# Substitutions in a minibinder against a GAF domain-containing protein

The target is a GAF domain-containing protein from Alphaproteobacteria.

Target sequence: MIYDQLHAACAALGTRLFTVTVQDLTLDVARRAYTSHPMEYPVSGTKPLTRDGWYDHCITGQQTFVANTTPEFAKYFFDHALISSLGLGSCINIPLVENGAVLGTVNLLAEEHHFTPEKLAAYEALVAQHHTALAAEMAKG

Starting binder sequence: MKEKKKLTPEEQKEVDELDEIFLEFFEFERKKGYDPDNPGIQIIAKALIEYQRELGELYGLKEI

Structure prediction before any mutation:
Amino acid sequence: MIYDQLHAACAALGTRLFTVTVQDLTLDVARRAYTSHPMEYPVSGTKPLTRDGWYDHCITGQQTFVANTTPEFAKYFFDHALISSLGLGSCINIPLVENGAVLGTVNLLAEEHHFTPEKLAAYEALVAQHHTALAAEMAKG
Amino acid sequence: MKEKKKLTPEEQKEVDELDEIFLEFFEFERKKGYDPDNPGIQIIAKALIEYQRELGELYGLKEI
């Protein structure tokens, strides 16, 4: 299963919490399709996407969202206290783009300041190396 | 598309109080050498997480 493989590779680089979100931009909904932490972040049914600065950057702009401190991600994520309580202080959301649209995001969380330029390049390379398999899996819904 | 719900001051206070409970509970337990696999601690943590999820659904708030 490609999500398990990507999770293991990201964990080897220091990722402490790993999820995958799959989305349908026609219906403007998303769901958590994979999680490393099923108690805190269970897989889910679809929920509406929120049109905010995160959406503008990550979904519309198709760029990796990076927050290396809690104040940075707390702007967009209501669950920031839970994240901090797990000892996590940084996150990135890497959009998987196919035919000009985001199919989903790979979401990585770690300790504060984990996502240096070198780590970002490594994580983005892992996602790119697995692009075809990720796109196929995300397209299943 | 679901638009973000505008919270009243009372609703925002409820959200802020939940945030404080999360931070105080886990910080207190961490300082005591808390075992995250302790069944009693897990019961309390699950209840707080479920309450947070319910508030997020009620108020249309985004999780990671």

All structures and outcomes here are computed, so each verdict reflects a predicted interface and not a measured affinity.

## Lys5Glu

How does Lys5Glu change predicted affinity for the target?

Result: It probably leaves it unchanged. Neither side chain makes a lasting target contact from this spot in the binder's N-terminal loop, which may be why reversing the charge matters so little. The starting design remains the baseline, the best design so far.

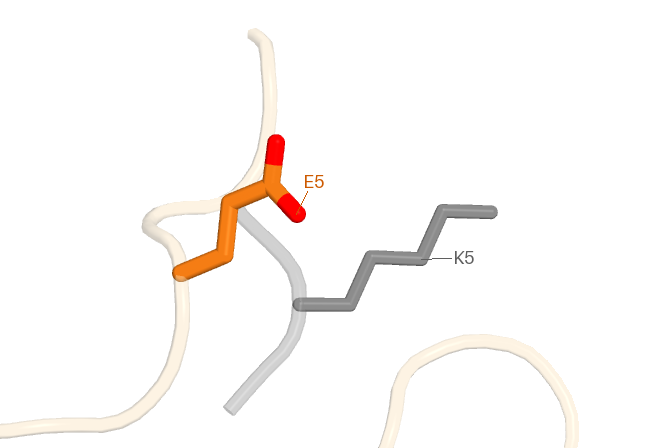
Lys5Glu, with no target residue near enough to draw; close-ups show the old side chain in gray, the new one in orange and target residues in blue. Each close-up shows one of several predicted models, with close polar atoms joined by dashes; only those that persist from model to model count as bonds in the text.

## Lys4Met and Ile49Leu

Is the binder predicted to bind better with Lys4Met and Ile49Leu?

Result: Yes, better. Lys4 had no stable contact, whereas Met4 lies against the target's Phe77 and Phe78 and forms a backbone hydrogen bond with its Lys75. Methionine's flexible, nonpolar chain suits such aromatic neighbors. In the binder's second helix, Leu49 keeps isoleucine's contacts with target Glu40 and Leu82 and adds Met39. Either substitution could account for the gain, and both enter the baseline.

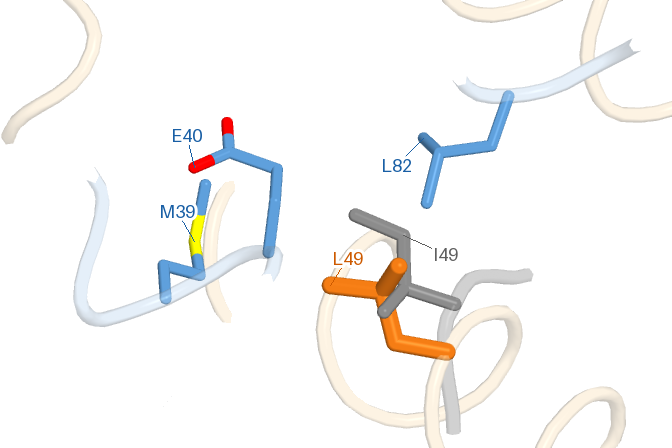
Ile49Leu beside target Met39, Glu40 and Leu82.

## Glu3Pro and Lys62Leu

Are Glu3Pro and Lys62Leu likely to reinforce the interaction?

Result: No, they likely undermine it. In the binder's C-terminal loop, Leu62 keeps the backbone hydrogen bond to target Phe78 and reaches Trp54, but cannot form lysine's salt bridge with Asp52. Pro3 only grazes target Lys75, which Glu3 rested against. The lost charge pair is a plausible cause, though proline may share the blame. Neither is kept.

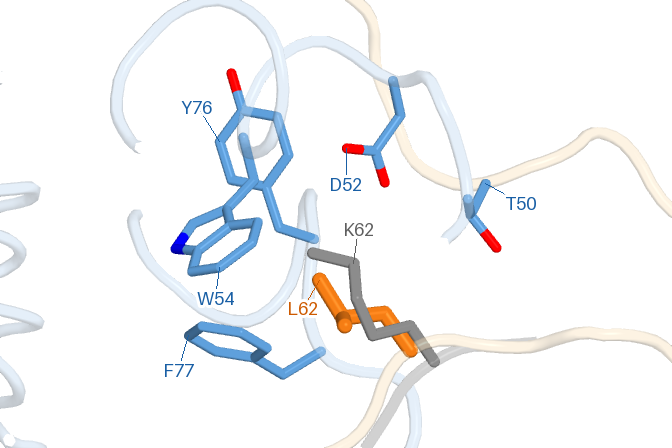
Lys62Leu among target Thr50, Asp52, Trp54, Tyr76 and Phe77.

## Gln42Lys

Does Gln42Lys make a better, worse or equivalent binder in the model?

Result: An equivalent binder. Gln42, in the second helix, only brushes target Met39, and lysine finds no consistent partner. There appears to be little to lose here, and the baseline stands.

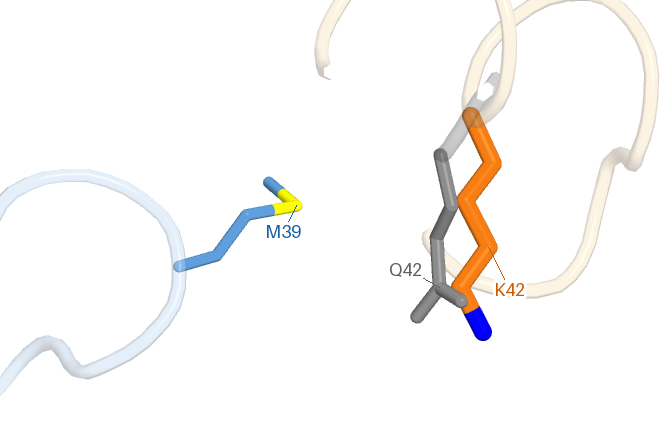
Gln42Lys near target Met39.

## Asp19Lys

What does Asp19Lys do to predicted affinity?

Result: It probably lowers it. Asp19, in the binder's first helix, sits against target Ala81. Lysine keeps that contact and also touches and hydrogen-bonds to His80, so the contacts do not explain the decline. A long, positive side chain may suit this site less than a short acid. Asp19 stays.

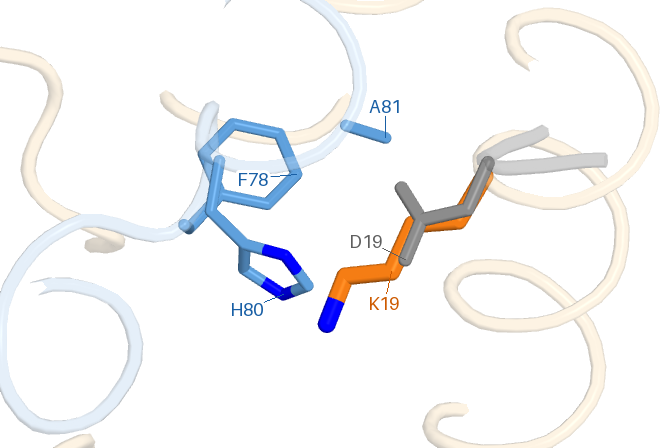
Asp19Lys with target Phe78, His80 and Ala81.

## Lys2Arg and Met4Lys

Should the binder hold the target better with Lys2Arg and Met4Lys?

Result: No, the prediction is about the same. Lys4 gives up methionine's packing on target Phe77 and Phe78 but hydrogen-bonds to the backbone of Lys75. Position 2 moves from target Asp52 and Gly53 to Pro48, with backbone hydrogen bonds to the target's Leu49 and Arg51. The N-terminal loop seems to find another arrangement of similar value. The baseline is unchanged.

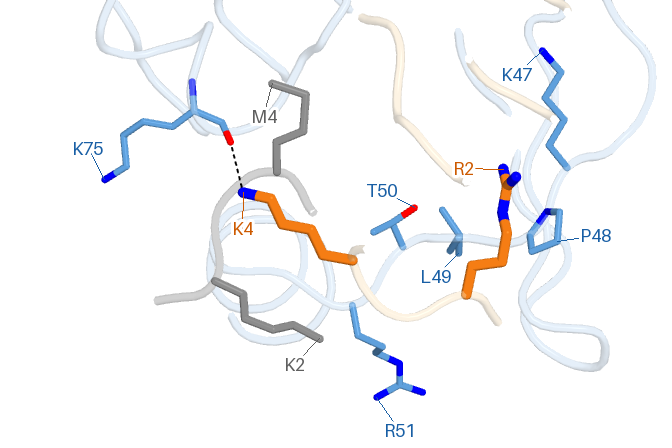
Lys2Arg and Met4Lys, with the old binder laid onto the new pose, near target Lys47, Pro48, Leu49, Thr50, Arg51 and Lys75.

## Met1Ser and Phe26Tyr

Is the interaction likely to be strengthened by Met1Ser and Phe26Tyr?

Result: Yes, likely strengthened. In the first helix, Tyr26 retains phenylalanine's contact with target Ser85 and extends to Leu86. Tyrosine preserves the ring while adding a hydroxyl, a reasonable match for a partly polar surface. Ser1 loses methionine's contacts with target Gly53 and Asp56. Tyr26 is the more obvious contributor, but it is not tested alone, and both are carried forward.

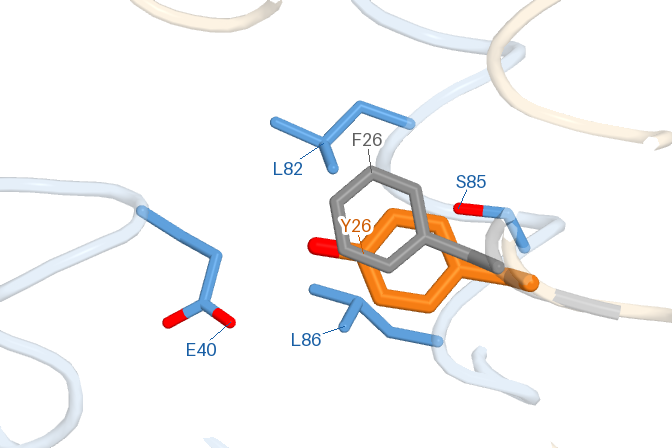
Phe26Tyr with target Glu40, Leu82, Ser85 and Leu86.

## Phe22Ile and Lys62Arg

With Phe22Ile and Lys62Arg, is the predicted binder better, worse or equivalent?

Result: Equivalent. Ile22, in the first helix, touches target Leu82 just as phenylalanine does. Arg62 keeps lysine's interactions, including the salt bridge to target Asp52, and adds contact with Trp54 and a hydrogen bond to the Thr50 backbone. Both substitutions could be neutral, or their effects could cancel. The baseline keeps Phe22 and Lys62.

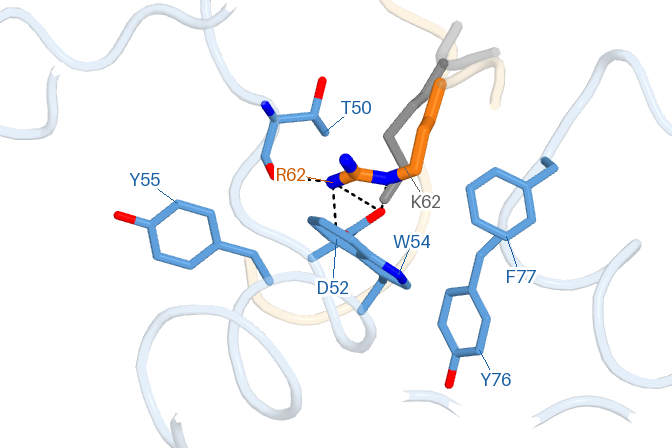
Lys62Arg among target Thr50, Asp52, Trp54, Tyr55, Tyr76 and Phe77.

## Glu3Val and Glu63Tyr

How do Glu3Val and Glu63Tyr alter the expected affinity?

Result: They probably lower it. Tyr63 keeps glutamate's contacts with target Phe78 and Asp79 and removes a negative charge close to Asp79, which looks helpful on paper. However, Val3 loses touch with target Lys75, and the backbone hydrogen bonds from binder Lys2 to Gly53 and from binder Met4 to Lys75 disappear. A loosened N-terminal loop may explain the decline, although Tyr63 cannot be cleared. The mutant is dropped.

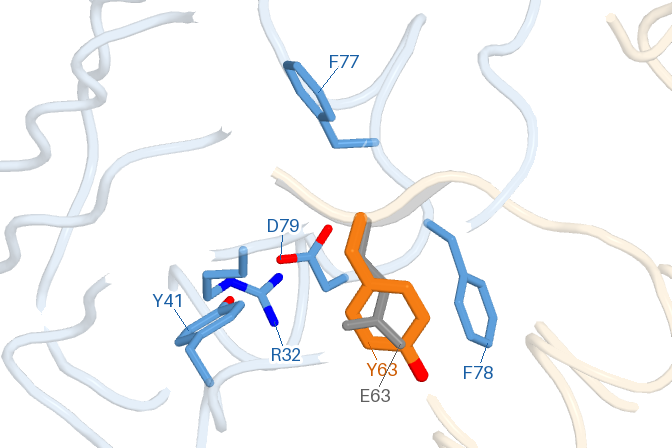
Glu63Tyr with target Arg32, Tyr41, Phe77, Phe78 and Asp79.

## Arg30Lys and Leu61Asp

Does the model favor binding with Arg30Lys and Leu61Asp?

Result: No, binding is predicted to be far worse. In the baseline, Arg30 in the first helix hydrogen-bonds to the backbone of target Ser85, and Leu61 in the C-terminal loop leans on target Phe78. The mutant cannot be placed reliably on the target, so its contacts are unknown. Putting a charge against an aromatic ring is the more drastic change, but losing arginine's reach could also matter. Both are discarded.

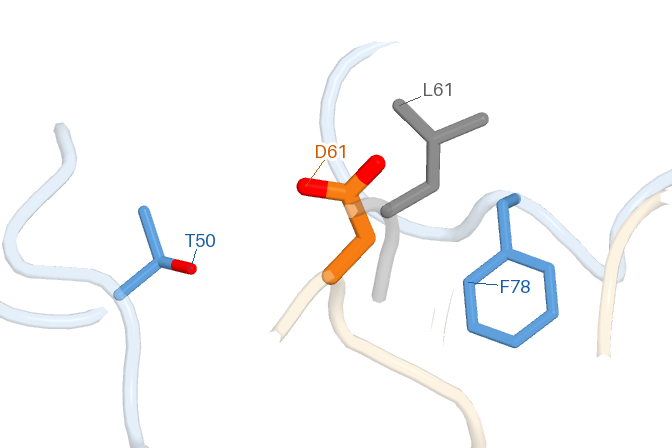
Leu61Asp near target Thr50 and Phe78.

## Met4Leu and Lys62Tyr

Are Met4Leu and Lys62Tyr likely to reinforce the interaction?

Result: No, they likely undermine it severely. Tyr62 keeps the backbone bond to target Phe78 and touches Thr50, but loses the Asp52 salt bridge and the packing on Tyr76 and Phe77. Leu4 leaves target Lys75, Tyr76 and Phe78 for Asp52, a poor partner for a nonpolar side chain. Both ends of the binder lose contacts with the same stretch of target, which may explain the size of the drop. The baseline holds.

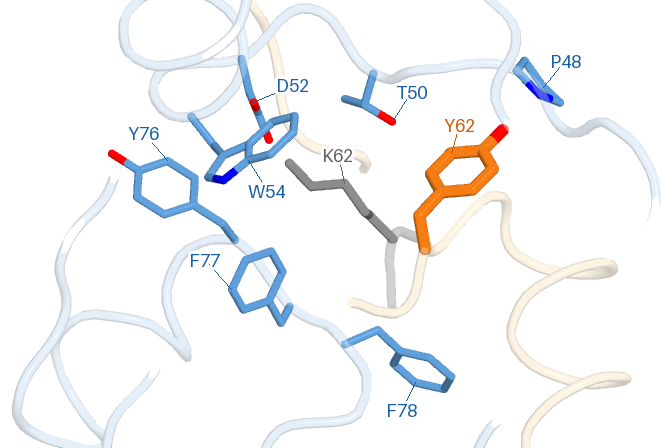
Lys62Tyr among target Pro48, Thr50, Asp52, Trp54, Tyr76, Phe77 and Phe78.

## Lys2Arg and Lys62Arg

Do Lys2Arg and Lys62Arg give a better, worse or equivalent binder?

Result: A worse binder, by prediction. Arg2 preserves lysine's interactions with target Asp52, Gly53 and Asp56 and adds Arg51. Arg62 again keeps the Asp52 salt bridge and adds Thr50 and Trp54. These contacts do not account for the loss, though two bulky guanidinium groups near Asp52 might be awkward to accommodate. Both lysines stay.

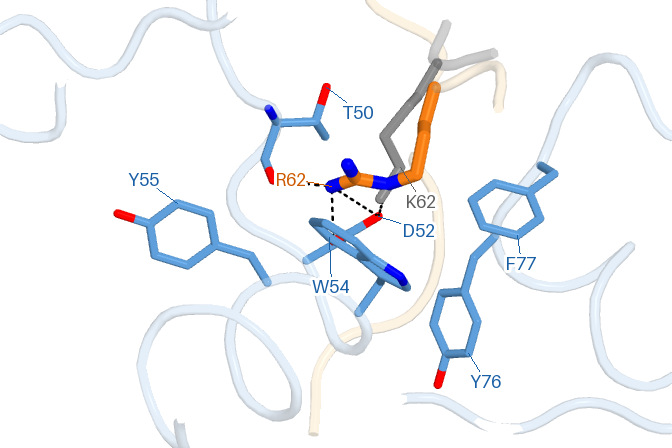
Lys62Arg with target Thr50, Asp52, Trp54, Tyr55, Tyr76 and Phe77.

## Phe22Ile

How does Phe22Ile on its own change predicted affinity?

Result: It probably raises it. Position 22 still rests on target Leu82, and the binder's neighboring Leu23 now meets target Ala81. The smaller side chain may let the first helix settle more snugly. The earlier mutant that also carried Lys62Arg only matched this same baseline, suggesting that arginine offset the gain. Ile22 joins the baseline.

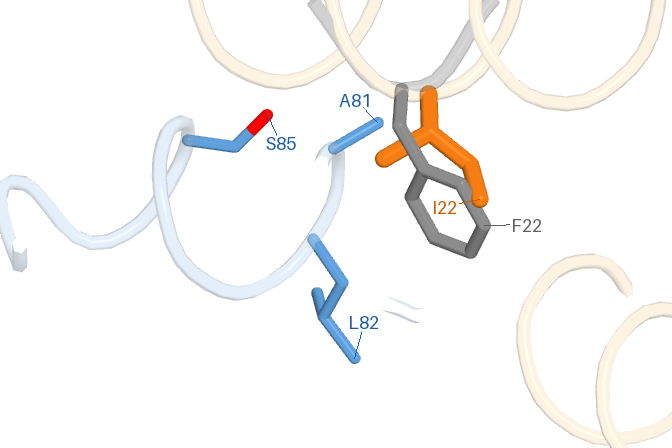
Phe22Ile against target Ala81, Leu82 and Ser85.

## Val15Phe

Is the binder expected to bind better with Val15Phe?

Result: No, worse. Val15, in the first helix, has no persistent target contact, while phenylalanine reaches target Phe78. Aromatic pairs are often favorable, but binder Met4, Gln52 and Leu61 already gather around that ring, and Gln52 loses its contact with target Asp79. Crowding is one possible explanation. Val15 is retained.

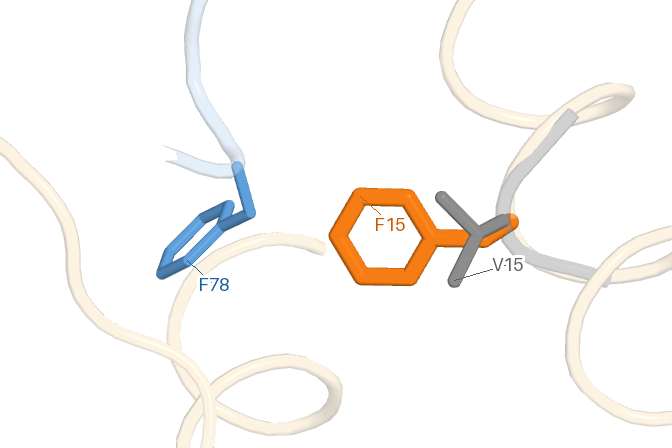
Val15Phe beside target Phe78.

## Glu3Thr and Ala45Leu

Is the interaction likely to be reinforced by Glu3Thr and Ala45Leu?

Result: Yes, likely reinforced. Ala45, in the second helix, makes no regular target contact, but the longer leucine reaches target Met39, a good nonpolar partner. Thr3 maintains glutamate's contact with target Lys75, so that contact does not seem to need a negative charge. The new packing may drive the gain, though the two effects cannot be separated. Both go into the baseline.

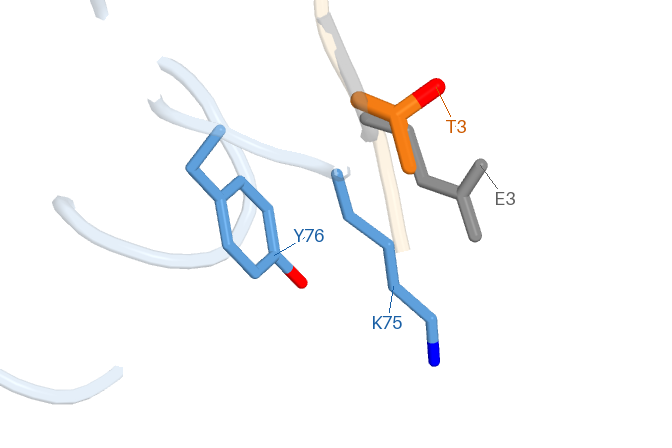
Glu3Thr near target Lys75 and Tyr76.

## Lys46Leu and Lys62Arg

Do Lys46Leu and Lys62Arg leave the modelled binder better, worse or equivalent?

Result: Much worse. Leu46, in the second helix, touches target Met39 as lysine does. Arg62 retains the salt bridge to target Asp52 and again adds Thr50 and Trp54, while binder Thr3 loses target Lys75. These changes hardly explain so large a fall. Arg62 is suspect from earlier mutants, but removing the charge at position 46 may also cost something. Neither is adopted.

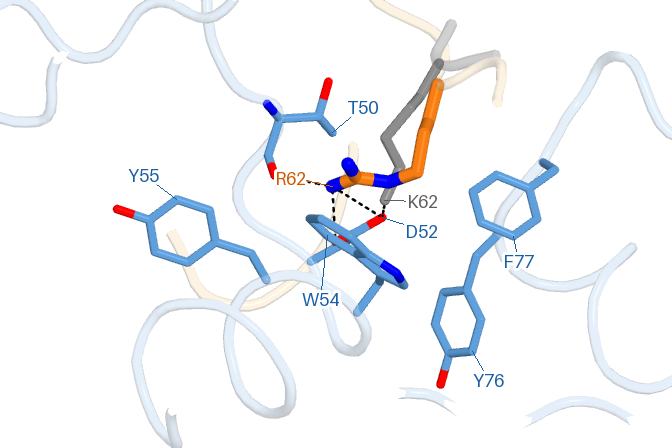
Lys62Arg surrounded by target Thr50, Asp52, Trp54, Tyr55, Tyr76 and Phe77.

## What this target wants from a binder

The best design carries Met1Ser, Glu3Thr, Lys4Met, Phe22Ile, Phe26Tyr, Ala45Leu and Ile49Leu. It is predicted to be far better than the start, with a confidently modelled interface.

Final binder sequence: SKTMKKLTPEEQKEVDELDEIILEFYEFERKKGYDPDNPGIQIILKALLEYQRELGELYGLKEI

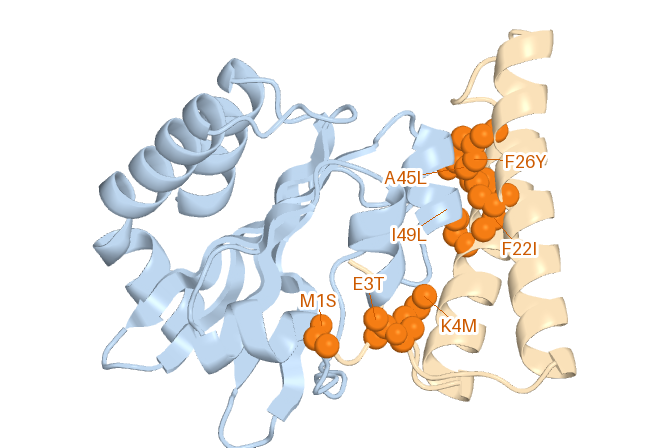
The final complex, with the target in pale blue, the binder in pale orange and side chains that differ from the start as orange spheres.

On the binder's helices, the predictions favor medium-sized nonpolar side chains: Ile22 against target Leu82, Leu45 against Met39, and Leu49 against both. Tyr26 covers the target's Leu82, Ser85 and Leu86 and, in the final model, hydrogen-bonds to Glu40. Of these, only Ile22 shows its benefit as a lone substitution.

Around target Phe77 and Phe78, the favored designs bring in both ends of the binder. Met4 and Leu61 supply nonpolar packing, while Lys62 combines a backbone bond to Phe78 with a salt bridge to Asp52. Ile64, never varied, nestles among target Tyr41, Phe77, Ile83 and Leu109. Positions 5 and 42 tolerate the charge changes tried.

The predictions argue against lysine at binder position 19 and phenylalanine at 15. With less certainty, since these changes come in pairs, they discourage aspartate at 61, leucine at 46, proline or valine at 3, and replacing Lys62, even with arginine. They favor keeping the loop contacts intact, and an extra contact is no guarantee of a better predicted fit.